# Minibinder variants against the glutamate mutase sigma subunit

The target is the bacterial glutamate mutase sigma subunit.

Target sequence: MSSKGTLVLGVIGADIHNIGITILASALRASGFNVVSLGILVSQEEFVKAAIETAADAILVSSLCGHGELDCPGLREKCTEAGIGNILLYVGGNVVVGKQDWEPVAGKFAAMGYDRAYPPGATPQRVIEDLTADLSARVEARA

Starting binder sequence: PLLRREFLKMFSSLDFRDIDEFNALVRAGDLDGAIRLLKRAGLNYSDKKVEEFFDFFKRNFLN

This is the structural model for those sequences.
């Protein structure tokens, strides 16, 4: 029985509050994905290395302390340099500080090369649905 | 096995802010708060079922 895909998941930067990503990982596994959890304090190089070692289909980055605009830039470029430049990249967590409109924040992450960015009001269900759709679209494109 | 599946289905429909609040309520031992949270999120579980989720969370996600 094959999985729906292999996902690398982790928290970039430092935070002790990781319950949301733990729940997301559990839900993704229950949905049939193979989830490689890297934990907290994950560097961009570690995300890339793990993705190569596991032949991952997507990297899911969580940024928990409003440091996303500092910690998240450069990952797409590192993926490209490592030969996995087309890998799906998602970002979520507490990526908005204060009262900021989501559309400009989402635009910044898209400009950084993330395929999807998620506001704090998103649900694990939405992430799972989006990931399933994006991976299915890639299988269709290769056919 | 059944409770785990129900638990994950329930939590997949909560937003990440509500998941954080549920965690804080469990750490505080506040079952009544958890019941109110799930009702506020539009989830229609009996008090007994919420207690099962609360205890399951405590066993599996706190330590």
């Amino acid at each position: 029985m094959s999985s729906k895909g292999t996902l690398v998941l982790g928290v970039i930067g430092a935070d002790i509050h990781n319950i949301g990503i733990t729940i997301l990982a559990s839900a993704l596994r229950a949905s049939g994905f193979n989830v490689v959890s890297l934990g907290i304090l994950v560097s961009q190089e570690e995300f890339v290395k793990a993705a190569i070692e596991t032949a991952a289909d997507a990297i899911l980055v969580s940024s928990l302390c409003g440091h996303g605009e500092l910690d998240c830039p450069g990952l797409r470029e590192k993926c490209t340099e490592a030969g996995i430049g087309n890998i799906l990249l998602y970002v979520g967590g507490n990526v908005v500080v204060g009262k900021q409109d989501w559309e400009p924040v989402a635009g910044k992450f898209a400009a950084m090369g993330y395929d999807r960015a998620y506001p704090p009001g998103a649900t694990p269900q939405r992430v799972i649905e989006d990931l399933t759709a994006d991976l299915s679209a890639r299988v269709e494109a290769r056919a | 096995p059944l409770l785990r599946r129900e638990f994950l289905k329930m939590f997949s429909s909560l937003d990440f802010r509500d998941i954080d609040e549920f965690n804080a309520l469990v750490r505080a031992g506040d079952l009544d708060g958890a019941i109110r949270l799930l009702k506020r999120a539009g989830l229609n579980y009996s008090d007994k079922k919420v207690e099962e989720f609360f205890d399951f969370f405590k066993r599996n996600f706190l330590n």

All structures and effects on binding here are computed rather than measured, so they may be mistaken.

## The loop after helix 1 and the start of helix 2

The first design carries Asp15Ser, in the loop between the binder's first two helices, and predicted affinity increases. Serine rests against target Gly121 just as aspartate does, but nearby binder Arg17 gains a backbone-to-backbone hydrogen bond with target Pro120. A smaller, uncharged side chain may let the two backbones settle together more closely. The swap is kept, and this design becomes the parent sequence, on which further swaps are made and against which they are judged.

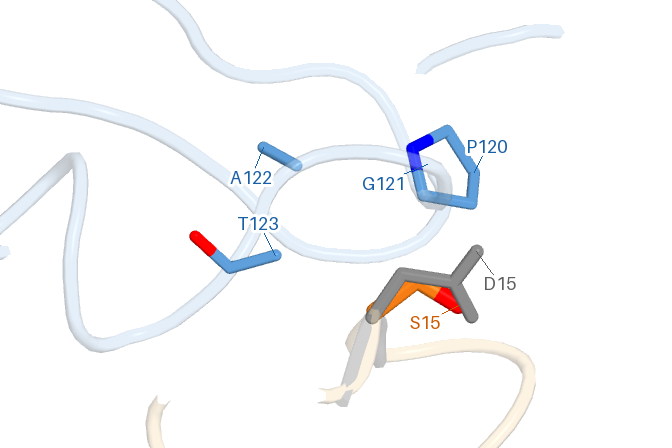
Binder Asp15Ser, with the old side chain in gray, the new one in orange, and target Pro120, Gly121, Ala122 and Thr123 in blue. Dashes in these pictures mark polar contacts in a single prediction; a bond that most other predictions lack is treated as absent in the text.

Leu14Tyr, one position earlier in the binder loop, is expected to reduce affinity sharply. Leucine only grazes target Ala122, Thr123 and Pro124, yet with tyrosine there is no reliable prediction of how the binder sits. Perhaps the long aromatic side chain does not fit, or it changes the shape of the loop. The parent sequence keeps Leu14.

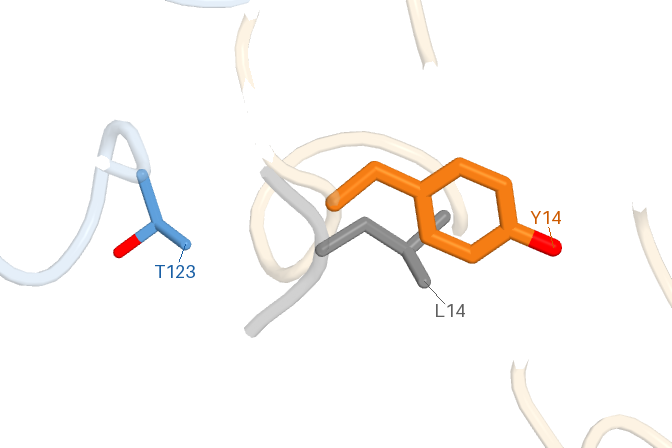
Binder Leu14Tyr beside target Thr123.

With Phe16Gln, at the start of binder helix 2, predicted affinity falls steeply. In the parent sequence, Phe16 nestles among target Gly20, Leu24, Ala122, Thr123, Pro124 and Val127, while its backbone hydrogen-bonds to those of target Pro120 and Ala122. The glutamine design cannot be placed on the target with confidence. A flexible, polar amide is probably a poor substitute for a ring in this largely nonpolar pocket, and the swap is dropped.

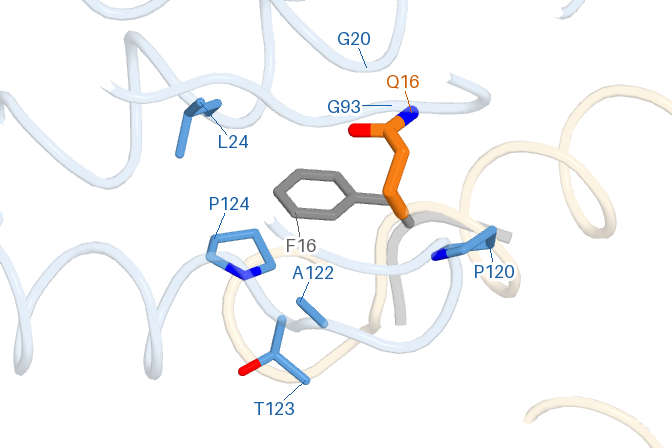
Binder Phe16Gln among target Gly20, Leu24, Gly93, Pro120, Ala122, Thr123 and Pro124.

## Aromatic side chains on helices 4 and 2

Phe57Tyr, in binder helix 4, is expected to make a weaker binder. Either ring lies against target Ile19, so the contacts alone do not explain the difference. One possibility is that the added hydroxyl loses access to water without finding a hydrogen-bond partner. Phe57 stays.

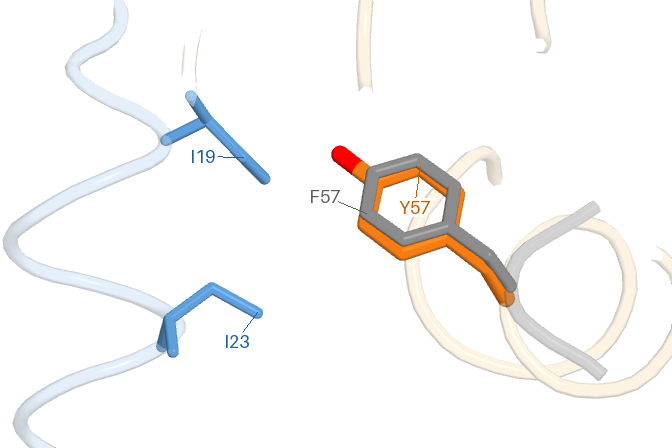
Binder Phe57Tyr with target Ile19 and Ile23.

Back in binder helix 2, Phe16Glu brings a large decrease in predicted affinity. The phenylalanine bridges the target helix bearing Gly20 and Leu24 and the target stretch from Ala122 to Val127, whereas glutamate yields no dependable complex. Burying a negative charge there would probably be costly. Since neutral glutamine also fares badly, however, loss of the hydrophobic ring is the simpler shared explanation. The parent sequence is unchanged.

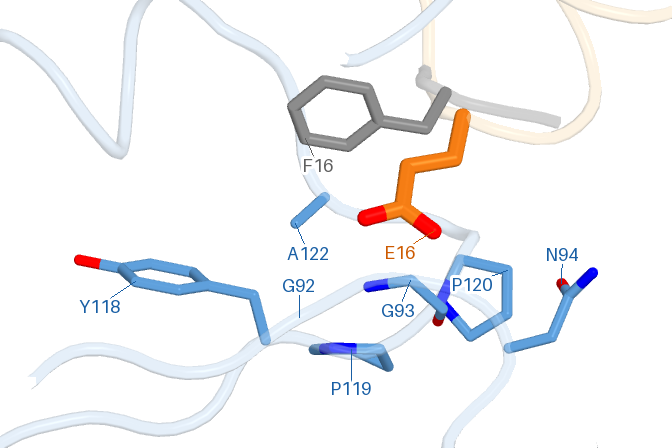
Binder Phe16Glu laid onto the parent sequence's pose, near target Gly92, Gly93, Asn94, Tyr118, Pro119, Pro120 and Ala122.

## Helix 1 and its neighbors at the interface

The swap Leu8Glu, in binder helix 1, is expected to hurt considerably. Leucine presses against target Ser26, and glutamate forms a hydrogen bond to that same residue instead. The new bond apparently does not repay the loss of nonpolar packing and the cost of drawing a charged group partly out of water. An added hydrogen bond need not improve an interface, because both partners could otherwise bond to solvent. Leu8 is retained.

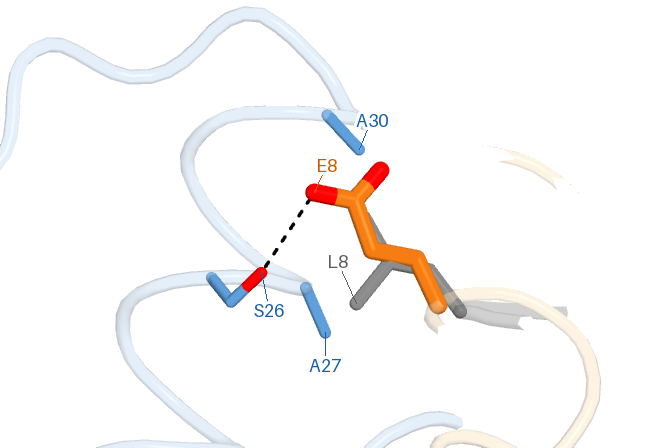
Binder Leu8Glu alongside target Ser26, Ala27 and Ala30.

Predicted affinity rises with Leu14Ile, in the binder loop. Isoleucine, like leucine, only brushes target Ala122, Thr123 and Pro124, so no new contact accounts for the gain. The two residues are the same size, but isoleucine branches closer to the backbone and may steady the loop without the bulk of tyrosine. Ile14 joins Ser15 in the parent sequence.

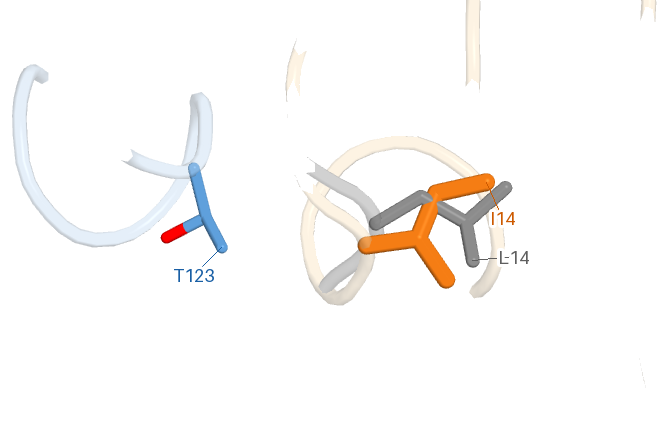
Binder Leu14Ile next to target Thr123.

The design with Ser12Trp, in binder helix 1, is expected to be a much weaker binder. The backbone hydrogen bond to target Gln125 survives, but serine's packing against that residue gives way to tryptophan's contact with target Ala27. The large indole may be hard to accommodate where the two backbones approach so closely, and reaching a new neighbor does not appear to compensate. Serine remains in place.

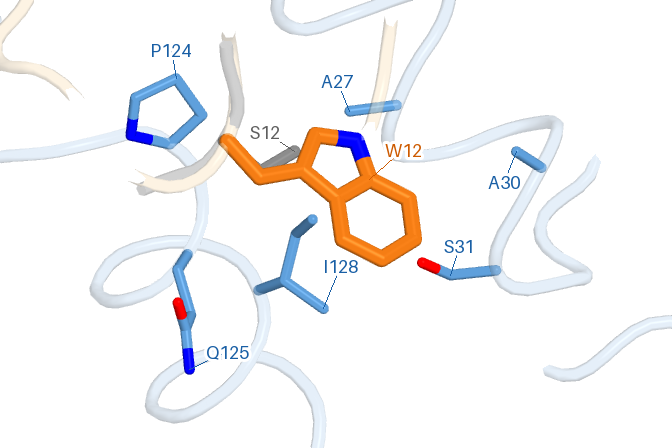
Binder Ser12Trp with target Ala27, Ala30, Ser31, Pro124, Gln125 and Ile128.

Ile19Val shortens a side chain in binder helix 2, and predicted affinity decreases. The binder's Ile19 touches the target's own Ile19, along with target Ile23 and Pro124. Valine holds on to target Ile19 alone. Because it keeps the branching and nonpolar character of isoleucine, the likely problem is reach: with one carbon fewer, it no longer spans the patch. The swap is not carried forward.

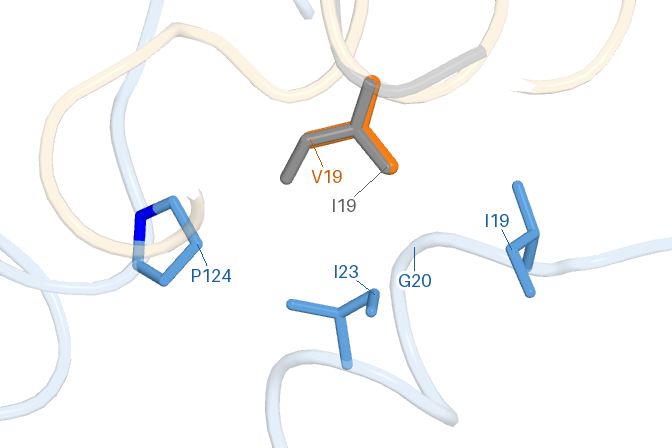
Binder Ile19Val facing target Ile19, Gly20, Ile23 and Pro124.

Phe11Ala, in binder helix 1, is expected to enhance affinity. Phenylalanine leans on target Ile23, whereas alanine makes only glancing contact with target Ile23 and Pro124, so direct packing does not explain the result. The ring may crowd a spot already served by binder Phe7, Ile19 and Phe61, all of which meet target Ile23, and removing it could let them sit more comfortably. The parent sequence now carries Ala11, Ile14 and Ser15.

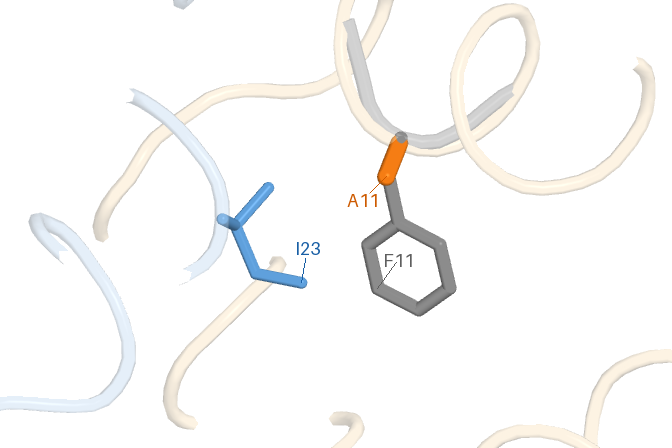
Binder Phe11Ala beside target Ile23.

## The patch around target Ile19 and Ile23

In binder helix 4, Phe61His lowers predicted affinity. Phenylalanine covers target Ile19, Thr22 and Ile23, while histidine keeps just a faint contact with target Ile19. Its smaller, more polar ring seems less suited to a surface dominated by isoleucines. Together with the result for Phe57Tyr, this suggests that the contact face of helix 4 is best left nonpolar. Phe61 is kept.

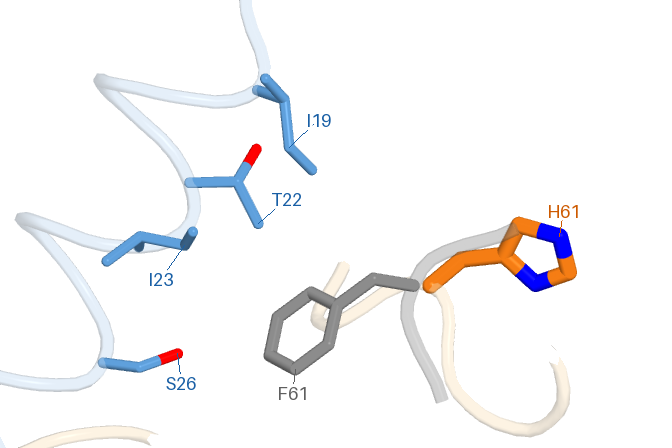
Binder Phe61His with target Ile19, Thr22, Ile23 and Ser26.

Predicted affinity falls a long way with Ile19Glu in binder helix 2. Where isoleucine lies across target Ile19, Ile23 and Pro124, glutamate leaves the binder without a convincing placement. None of those target side chains can pair with a carboxylate. That mismatch, added to the loss of hydrophobic packing, plausibly explains why glutamate fares worse than valine. The swap is discarded.

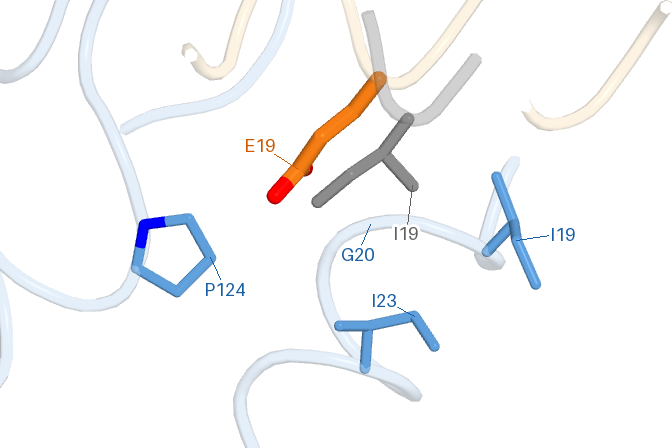
Binder Ile19Glu superimposed on the parent sequence's pose, with target Ile19, Gly20, Ile23 and Pro124.

Asp20Met, at the next position of binder helix 2, leaves predicted affinity about the same. Aspartate scarcely reaches target Ile19 and Gly20, and the longer methionine settles against target His17. This contact probably lies at the rim of the interface, where any gain in packing may be offset by restraining a flexible side chain. With no clear advantage to the swap, the parent sequence keeps Asp20.

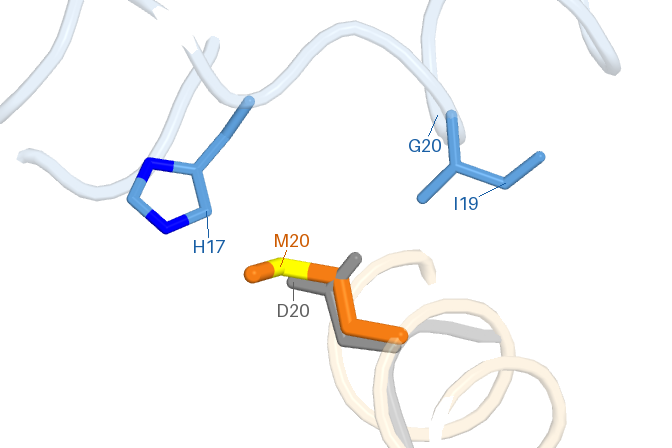
Binder Asp20Met near target His17, Ile19 and Gly20.

The binder swap Ile19Ala, also in helix 2, is expected to reduce affinity. Alanine only skims target Ile19 and Ile23 and loses isoleucine's contact with target Pro124. The effect spreads to helix 1, where binder Ala11 now sits against target Ile23 and binder Phe7 ceases to. The binder may be shifting to fill the gap, without fully making up for it. As with valine, a shorter nonpolar side chain seems tolerable but inferior, and isoleucine stays.

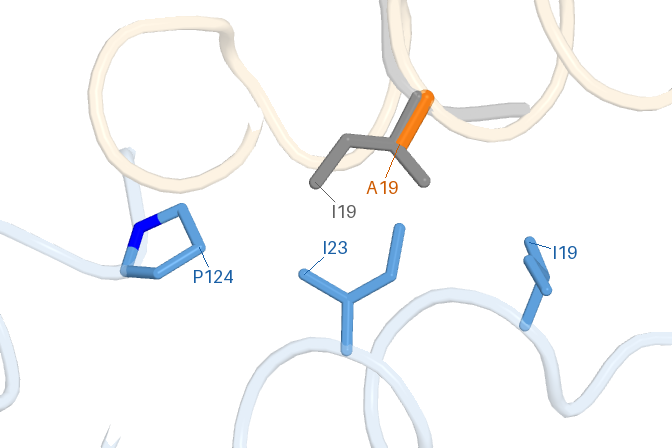
Binder Ile19Ala opposite target Ile19, Ile23 and Pro124.

A turn further along binder helix 2, Asn23Asp is expected to make little difference to affinity. Both side chains rest on target Ile19, and they are nearly identical in size and shape. The charge is tolerated here, unlike that of glutamate at binder position 19, perhaps because the carboxylate can remain in water. Asn23 remains in the parent sequence.

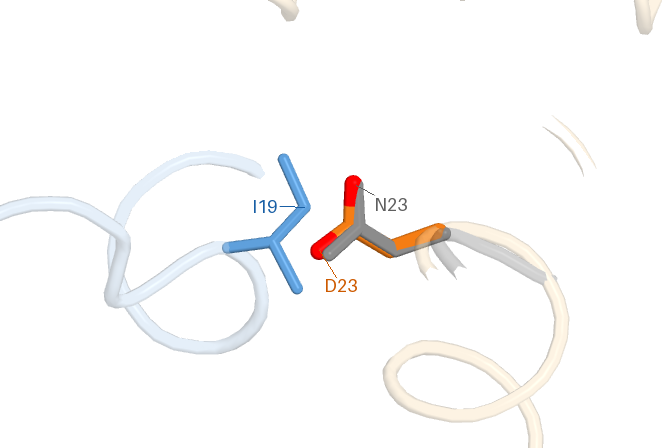
Binder Asn23Asp beside target Ile19.

## Along the target loop from Pro119 to Thr123

Ser15Val, in the binder loop, is expected to hurt affinity badly. Serine fits against target Gly121, but the valine design has no trustworthy bound arrangement from which to read contacts. Serine and aspartate are both polar and readily adopt the turns that lead into a helix. Valine is nonpolar and branches next to the backbone, so it may distort the segment that presents binder Phe16 and Arg17 to the target loop. Ser15 is retained.

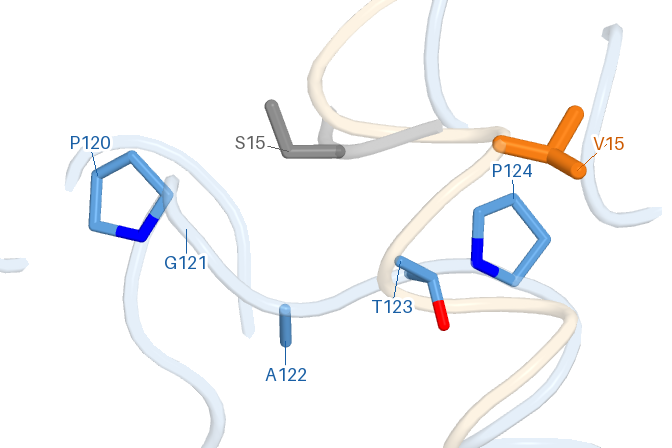
Binder Ser15Val laid onto the parent sequence's pose, with target Pro120, Gly121, Ala122, Thr123 and Pro124.

Phe16Glu, in binder helix 2, is now made in the parent sequence that includes Ala11 and Ile14, and predicted affinity again decreases sharply. Phenylalanine still occupies the pocket lined by target Gly20, Leu24, Ala122, Thr123, Pro124 and Val127, and the glutamate design again cannot be positioned reliably. The gains elsewhere do not appear to lessen the dependence on this ring, so Phe16 stays.

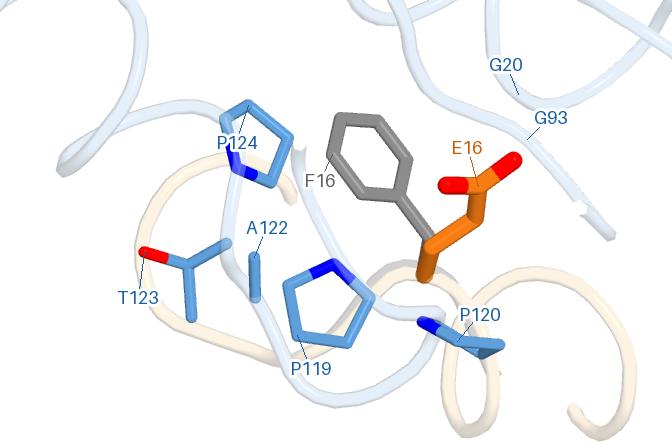
Binder Phe16Glu overlaid on the parent sequence's pose, among target Gly20, Gly93, Pro119, Pro120, Ala122, Thr123 and Pro124.

## The whole interface

The best design overall combines Phe11Ala, Leu14Ile and Asp15Ser. It is expected to be a much stronger binder than the starting sequence, and its interface is predicted with confidence.

Final binder sequence: PLLRREFLKMASSISFRDIDEFNALVRAGDLDGAIRLLKRAGLNYSDKKVEEFFDFFKRNFLN

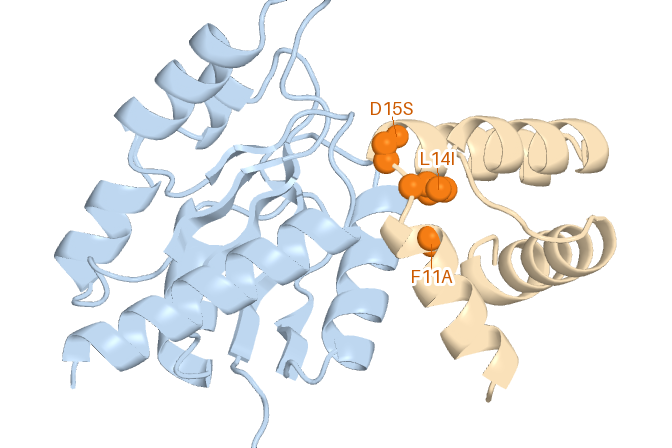
The final complex, with the target in pale blue, the binder in pale orange, and the side chains changed by Phe11Ala, Leu14Ile and Asp15Ser as orange spheres.

The predictions favor a binder that combines close nonpolar packing with backbone hydrogen bonds. At its center is binder Phe16, whose ring fills the pocket between the target's Gly20 and Leu24 on one side and its Ala122 to Val127 stretch on the other. Binder position 19 does best with isoleucine, long enough to span target Ile19, Ile23 and Pro124. Binder Phe57 and Phe61 extend the cover over this patch, and binder Leu8 supplies nonpolar packing at target Ser26. Binder Phe7 also meets target Ile23, though no swap tests it.

The backbone bonds run from binder Ser12 to target Gln125, from binder Phe16 to target Pro120 and Ala122, and from binder Arg17 to target Pro120. Around them, the predictions favor compact binder side chains: alanine at 11, serine at 12 and 15, and isoleucine at 14. Binder positions 20 and 23 look more permissive, accepting methionine and aspartate respectively with little predicted change.

The predictions argue against glutamate at binder positions 8, 16 and 19, more polar replacements for the rings at 16, 57 and 61, and shorter side chains at 19. They also disfavor bulky aromatics at 12 and 14 and valine at 15, where fitting the binder's backbone to the target appears to matter more than adding side-chain surface.